A binder for this site on the DUF1330 domain-containing protein from Rhodobacterales faced a mixed surface. Leucine, isoleucine and proline side chains offered nonpolar contact, but they lay among acidic residues and polar loops, whose groups are costly to bury without a partner.

Target sequence: MAYVYVNLVLEDPETMAAYREKAGAALQKHGAKPLVSTPQQTVIEGTRDETGIGVILQFPDVEAAKAWIEDPELQETHALRRAAGQSAITLLA

Starting minibinder, 94 residues: HYEGLSEEELEELIQKLFEWLEGLLQNLEKKGKGIPEMLRYVRVGLNVIVKDFPDEKAEEIIDELLEFLKEKFPEHAEEFRAFIEEYQRKRRQQ

The two are predicted to dock like this:
């Protein structure tokens, strides 16, 4: 199993809605499972860049996570996510 | 999107939608955003409800959302009421 952390500082709720219409199928194509999705994060220790929507994704393996982000058929979907706000995605492997 | 969900499963989905929206609005308040920005997010929530549910059920859910927002953000209750009532009025005329 590989885990991916998403931090999305939302700036455009209409674009985010458009992304969400496509995001589920895109994740499912690569076997991803959203374990956590929260519109709000709390920093318990230390200093961080601005936090927004926090997501923990579970992929079958690292290769699946890389295939998801690199999939030529998903680049429009990924562009919608980036247009919705400041998106940072970290592979925890 | 809902599928042949039981009434209990449907209520849980709607409650999770409301709580998710509440979290977004609370975060906006923490960042010092005002009511116009909050209403943009409320509009997105209303659009989701209208898209996913039949008209009569959507109206019921929207009425429930208004009561939820009035409870959670009483300082903005009149603004939410006015906005949501206008949204429903325009929708019935379309």
């Amino acid at each position: 199993m590989a885990y991916v952390y998403v931090n999305l500082v939302l700036e455009d709720p209409e674009t985010m809605a458009a992304y969400r219409e496509k995001a589920g199928a895109a994740l499912q194509k690569h076997g991803a499972k959203p374990l956590v999705s929260t519109p709000q994060q709390t920093v318990i220790e230390g200093t961080r860049d601005e936090t927004g929507i926090g997501v923990i994704l579970q992929f079958p393996d690292v290769e699946a996570a890389k295939a998801w982000i690199e999939d030529p058929e998903l680049q429009e979907t990924h562009a919608l996510r980036r247009a919705a706000g400041q998106s940072a995605i970290t592979l925890l492997a | 999107h809902y599928e042949g969900l039981s009434e209990e499963e449907l209520e849980e989905l709607i409650q999770k939608l409301f709580e998710w929206l509440e979290g977004l609005l609370q975060n906006l308040e923490k960042k010092g955003k005002g009511i116009p920005e909050m209403l943009r997010y409320v509009r997105v929530g209303l659009n989701v409800i209208v898209k996913d549910f039949p008209d009569e059920k959507a109206e019921e859910i929207i009425d429930e959302l208004l009561e939820f927002l009035k409870e959670k953000f009483p300082e903005h209750a009149e603004e939410f009421r006015a906005f949501i009532e206008e949204y429903q009025r325009k929708r019935r005329q379309q």

All structures, and all gains, losses and neutral effects, were computed rather than measured. Each step altered the working design, the best binder so far.

## Step 1: Leu24

Glutamine was put in place of Leu24, in the binder's first helix. The starting design could not be placed reliably on the target, so its residues had no assignable contacts. Predicted binding was reduced. The variant's placement was also uncertain, though the position may prefer a nonpolar side chain.

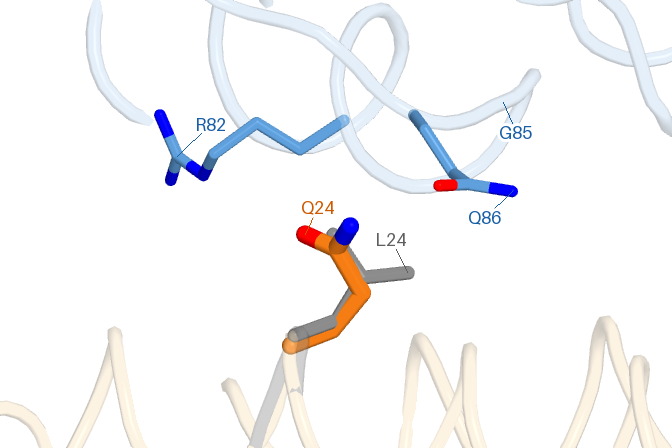
Glutamine (orange) in place of Leu24 (gray), with the old binder overlaid on the new pose and target Arg82, Gly85 and Gln86 in blue. Each close-up shows one of several predicted models, with close polar atoms joined by dashes; the discussion ignores those that don't recur across predictions.

## Step 2: Val44

In the binder's second helix, arginine replaced Val44. The modelled interaction got weaker. A long, charged side chain may have fitted poorly where a compact one had been.

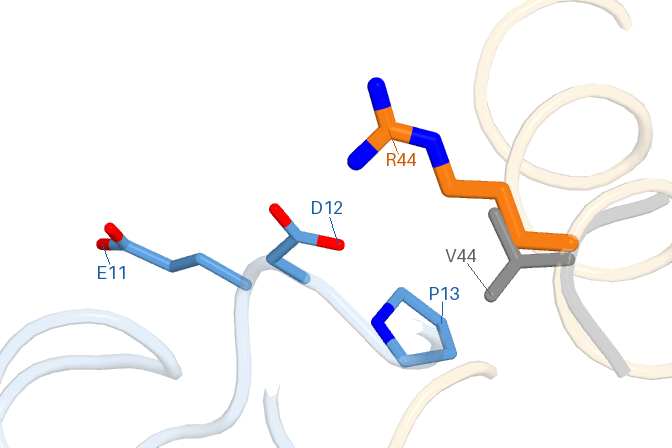
Arginine in place of Val44, in an overlay with target Glu11, Asp12 and Pro13.

## Step 3: Trp20 and Asn27

The first helix received valine in place of Trp20 and tyrosine in place of Asn27. The pair was predicted to be deleterious. Their effects could not be separated, and no dependable contacts emerged.

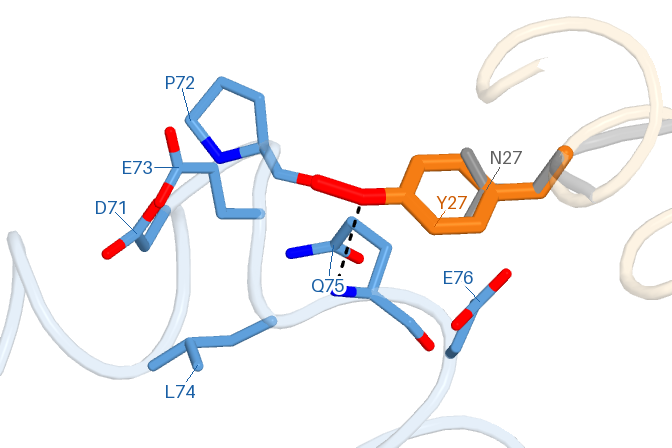
Tyrosine in place of Asn27, in an overlay with target Asp71 through Glu76.

## Step 4: Arg40

Isoleucine in place of Arg40 removed a positive charge from the second helix. Predicted binding was reduced. The pose stayed uncertain, but that charge may have suited the acidic target.

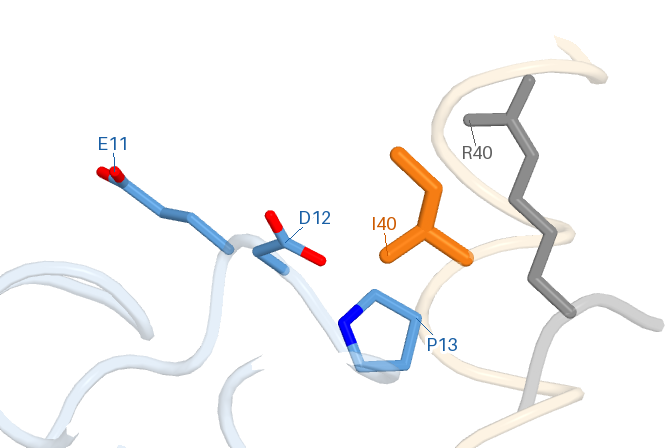
Isoleucine in place of Arg40, with target Glu11, Asp12 and Pro13.

## Step 5: Leu24

Methionine, nonpolar but unbranched, was tried in place of the binder's Leu24. The modelled interaction weakened. Taken with glutamine, this suggested that leucine's shape mattered beyond its hydrophobicity.

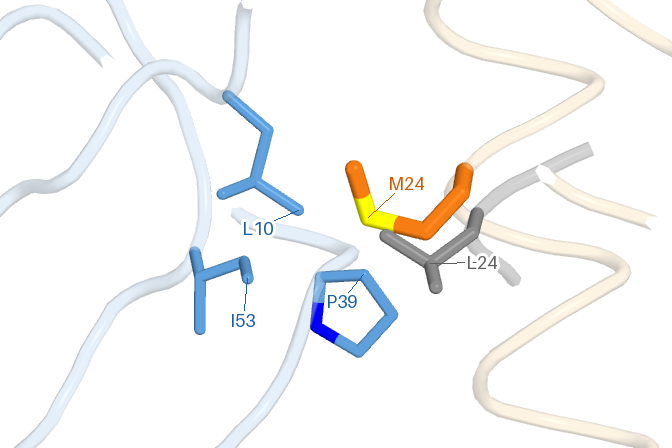
Methionine in place of Leu24, with target Leu10, Pro39 and Ile53.

## Step 6: Arg40

Alanine in place of Arg40 cut this binder side chain to a methyl group. The substitution was predicted to be deleterious. With small and large replacements both faring worse, losing arginine seemed a likelier cause than crowding.

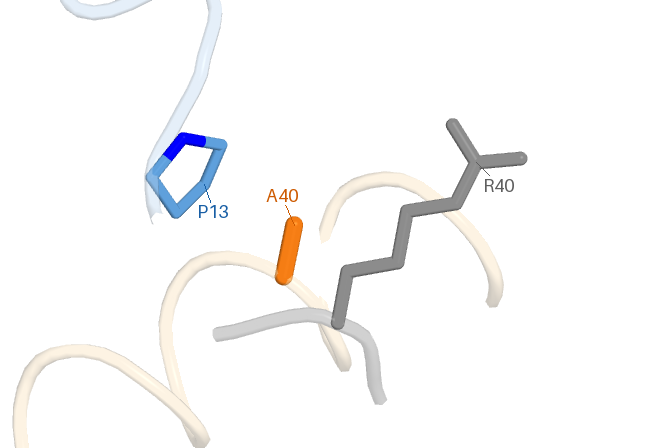
Alanine in place of Arg40, with target Pro13.

## Step 7: Lys31

Glycine took the place of Lys31 in the first helix. Predicted binding fell. No trustworthy pose showed why, although glycine's flexibility tends to destabilize helices.

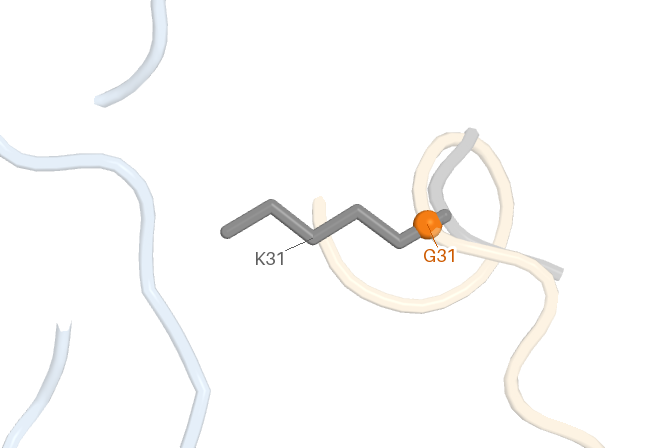
Glycine in place of Lys31, overlaid, with no target residue near enough to draw.

## Step 8: Gln26 and Arg40

Lysine in place of Gln26 and glutamine in place of Arg40 moved a positive charge from the binder's second helix to its first. The modelled interaction got weaker. This agreed with the other Arg40 replacements, but either substitution could have contributed.

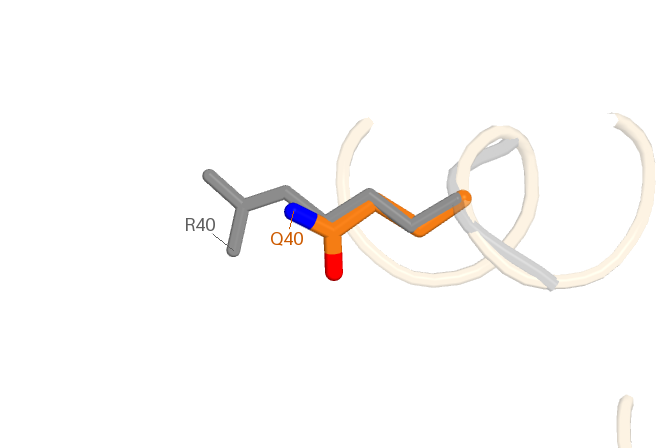
Glutamine in place of Arg40, overlaid, with no target residue in range.

## Step 9: Lys31

Glutamate in place of the binder's Lys31 reversed a charge. Predicted binding was essentially unchanged, and lysine was retained. In this still uncertainly placed design, positive charge there seemed dispensable.

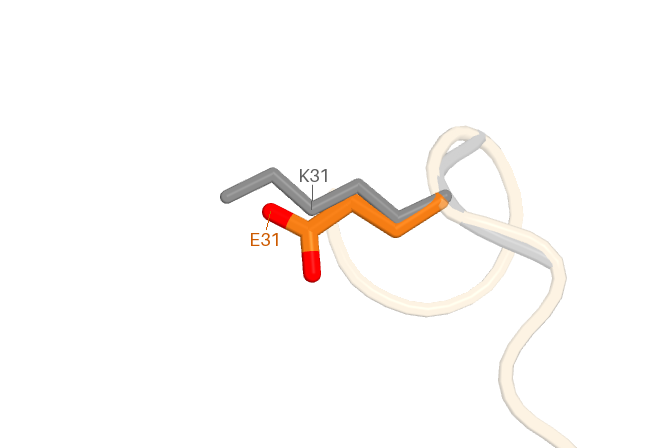
Glutamate in place of Lys31, overlaid, with no target residue nearby.

## Step 10: Asn27

Serine in place of Asn27 shortened a polar side chain on the first helix. This was predicted to be deleterious. Serine may have lacked the amide's reach, though no reliable contacts confirmed it.

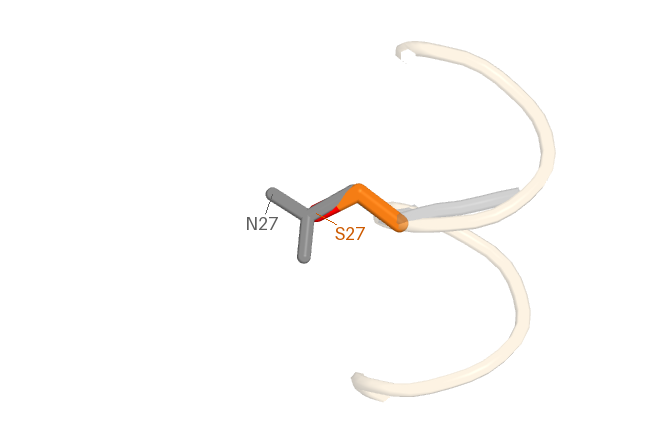
Serine in place of Asn27, overlaid, with no target residue close enough to show.

## Step 11: Tyr41

Isoleucine in place of Tyr41 removed a ring and its hydroxyl from the second helix. Predicted binding was reduced. Either feature might have mattered, since the pose remained unresolved.

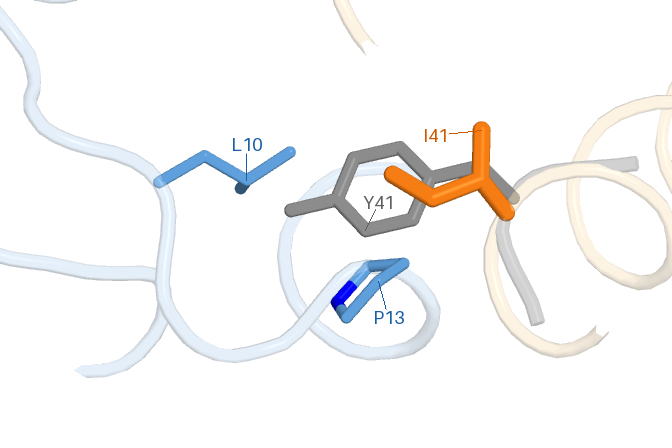
Isoleucine in place of Tyr41, with target Leu10 and Pro13.

## Step 12: Trp20

Phenylalanine was put in place of Trp20 on the first helix. The modelled interaction got stronger, and this variant became the working design. The binder now had a credible pose, with Phe20 resting against target Thr38, Pro39 and Ile53. The smaller ring probably fitted this largely nonpolar patch better than tryptophan's bulky indole.

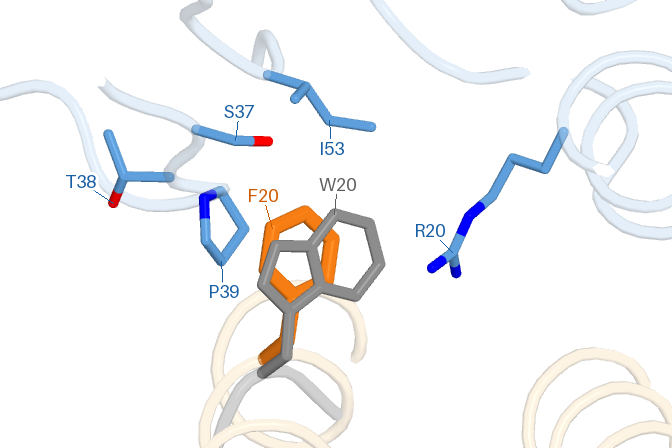
Phenylalanine in place of Trp20, with target Arg20, Ser37, Thr38, Pro39 and Ile53.

## Step 13: Lys31

Arginine was tried in place of Lys31, which in the working design hydrogen-bonded to the backbone of target Leu10 and lay against Thr51. Predicted binding improved, and the substitution was kept. Arg31 preserved the backbone bond and packed against target Val9 instead, while the backbone of binder Gly23 lost a hydrogen bond to target Gln40. The broad guanidinium group may have suited this strand better; glutamate's earlier neutrality argued against charge alone.

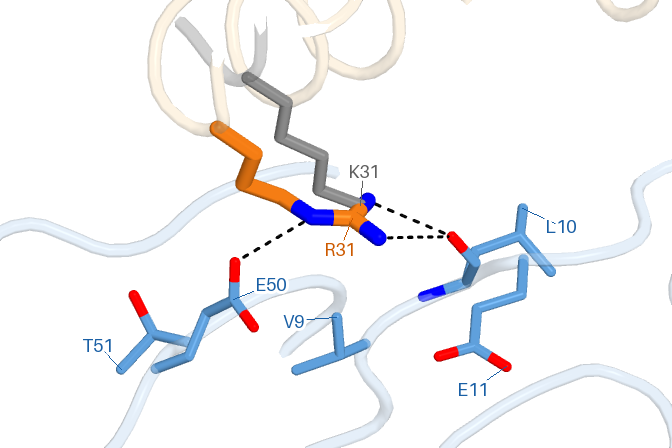
Arginine in place of Lys31, with target Val9, Leu10, Glu11, Glu50 and Thr51.

## Step 14: Tyr41

Tryptophan replaced Tyr41, which touched target Leu10 and Pro13 and hydrogen-bonded to the Leu10 backbone. The substitution was predicted to be deleterious. Trp41 kept the packing and reached target Asp12 and Met16, but lacked the hydrogen bond. Target Gln40 switched its bond from binder Gln26 to Gly23, and binder Arg31 and Val44 lost contact with target Val9 and Glu14, respectively. Extra surface apparently could not compensate for tyrosine's hydroxyl, which isoleucine had also lacked.

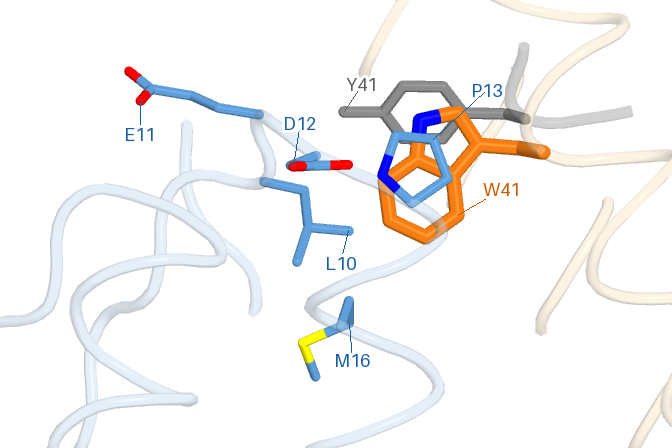
Tryptophan in place of Tyr41, with target Leu10 through Pro13 and Met16.

## Step 15: Leu17 and Val48

Glutamates went in place of Leu17 in the first helix and Val48 in the second, neither of which touched the target consistently. Predicted binding was greatly improved, and both entered the working design. Glu17 only grazed target Arg20, while Glu48 lay against target Ala17, near the like charge of Glu21. Binder Arg31 gained a hydrogen bond to target Thr51, and binder Lys51 lost its salt bridge to Glu21. These contacts did not explain so large a gain, and neither substitution could be credited alone.

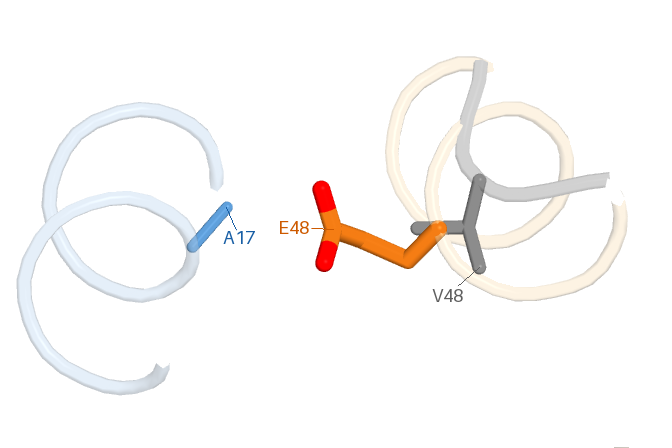
Glutamate in place of Val48, with target Ala17.

## Step 16: Asn27

Phenylalanine was put in place of Asn27, which hydrogen-bonded to the backbones of target Pro39 and Thr51 and packed against the latter. The modelled interaction weakened. Phe27 touched only target Gln40. Binder Arg31 lost its Val9 contact and Leu10 bond, and binder Lys30 left Thr51. New links formed, from binder Glu17 to target Arg20 and from Gly23 and Lys30 to target Gln40, but probably did not offset the lost backbone bonds.

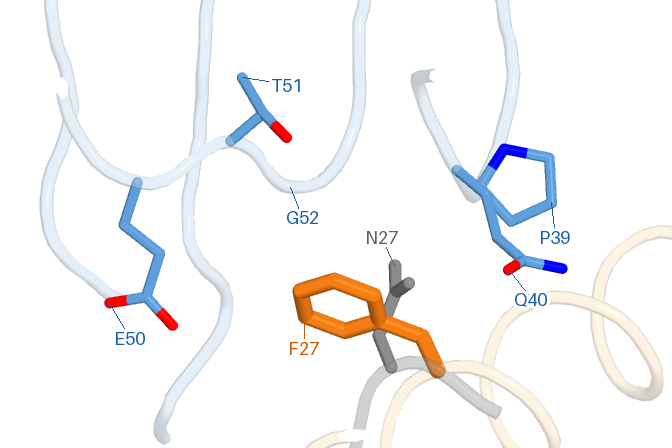
Phenylalanine in place of Asn27, with target Pro39, Gln40 and Glu50 through Gly52.

## Step 17: Glu37 and Tyr41

The second helix received phenylalanine in place of Glu37, which just brushed target Glu11, and histidine in place of Tyr41, the partner of target Leu10 and Pro13. Predicted binding was reduced. Phe37 remained marginal, His41 kept the packing without the Leu10 backbone bond, and binder Arg31 lost its bond to Thr51. The missing hydroxyl was again a plausible cause, though the pairing prevented a firm assignment.

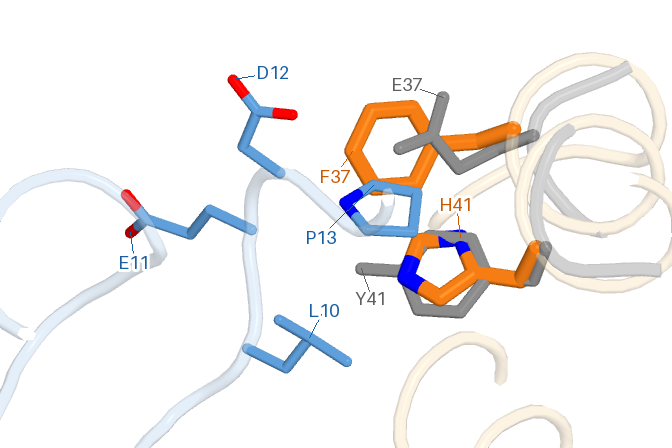
Histidine in place of Tyr41 and phenylalanine in place of Glu37, with target Leu10 through Pro13.

## What the predictions favored

The best design came from step 15. It carried Glu17, Phe20, Arg31 and Glu48, with a confidently modelled interface and predicted binding far better than at the start.

Final sequence: HYEGLSEEELEELIQKEFEFLEGLLQNLEKRGKGIPEMLRYVRVGLNEIVKDFPDEKAEEIIDELLEFLKEKFPEHAEEFRAFIEEYQRKRRQQ

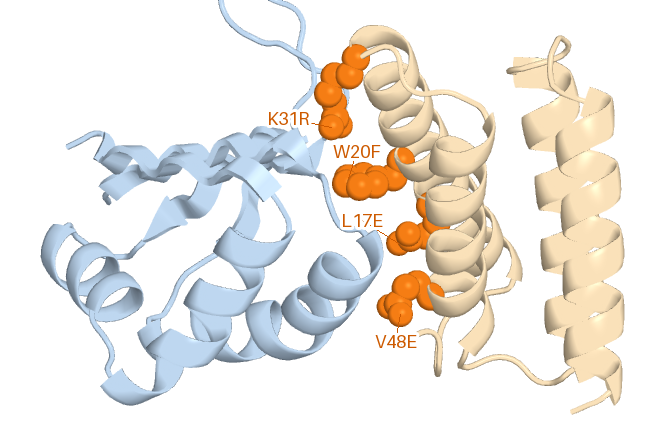
The final complex, with the target pale blue, the binder pale orange and side chains that differ from the start as orange spheres.

On the binder's first helix, the predictions favored moderately sized nonpolar side chains, Phe20 and Leu24, over target Pro39 and Ile53. Beside them they favored hydrogen-bonding groups that reached the target's backbone: Asn27 for Pro39 and Thr51, and Arg31 for Leu10. Binder Gln26 added a bond to target Gln40, and Lys30 leaned on Thr51.

On the second helix, they favored Arg40 for salt bridges to target Asp12 and Glu14, Tyr41 for both packing and a bond to the Leu10 backbone, and compact Val44 against target Pro13 and Glu14. Glutamates at binder positions 17 and 48 were favored as a pair, for unclear reasons.

The predictions argued against tryptophan at 20, glutamine or methionine at 24, glycine at 31, arginine at 44 and loss of Arg40. They also disfavored replacing Asn27 or Tyr41, even when the replacement offered new contacts.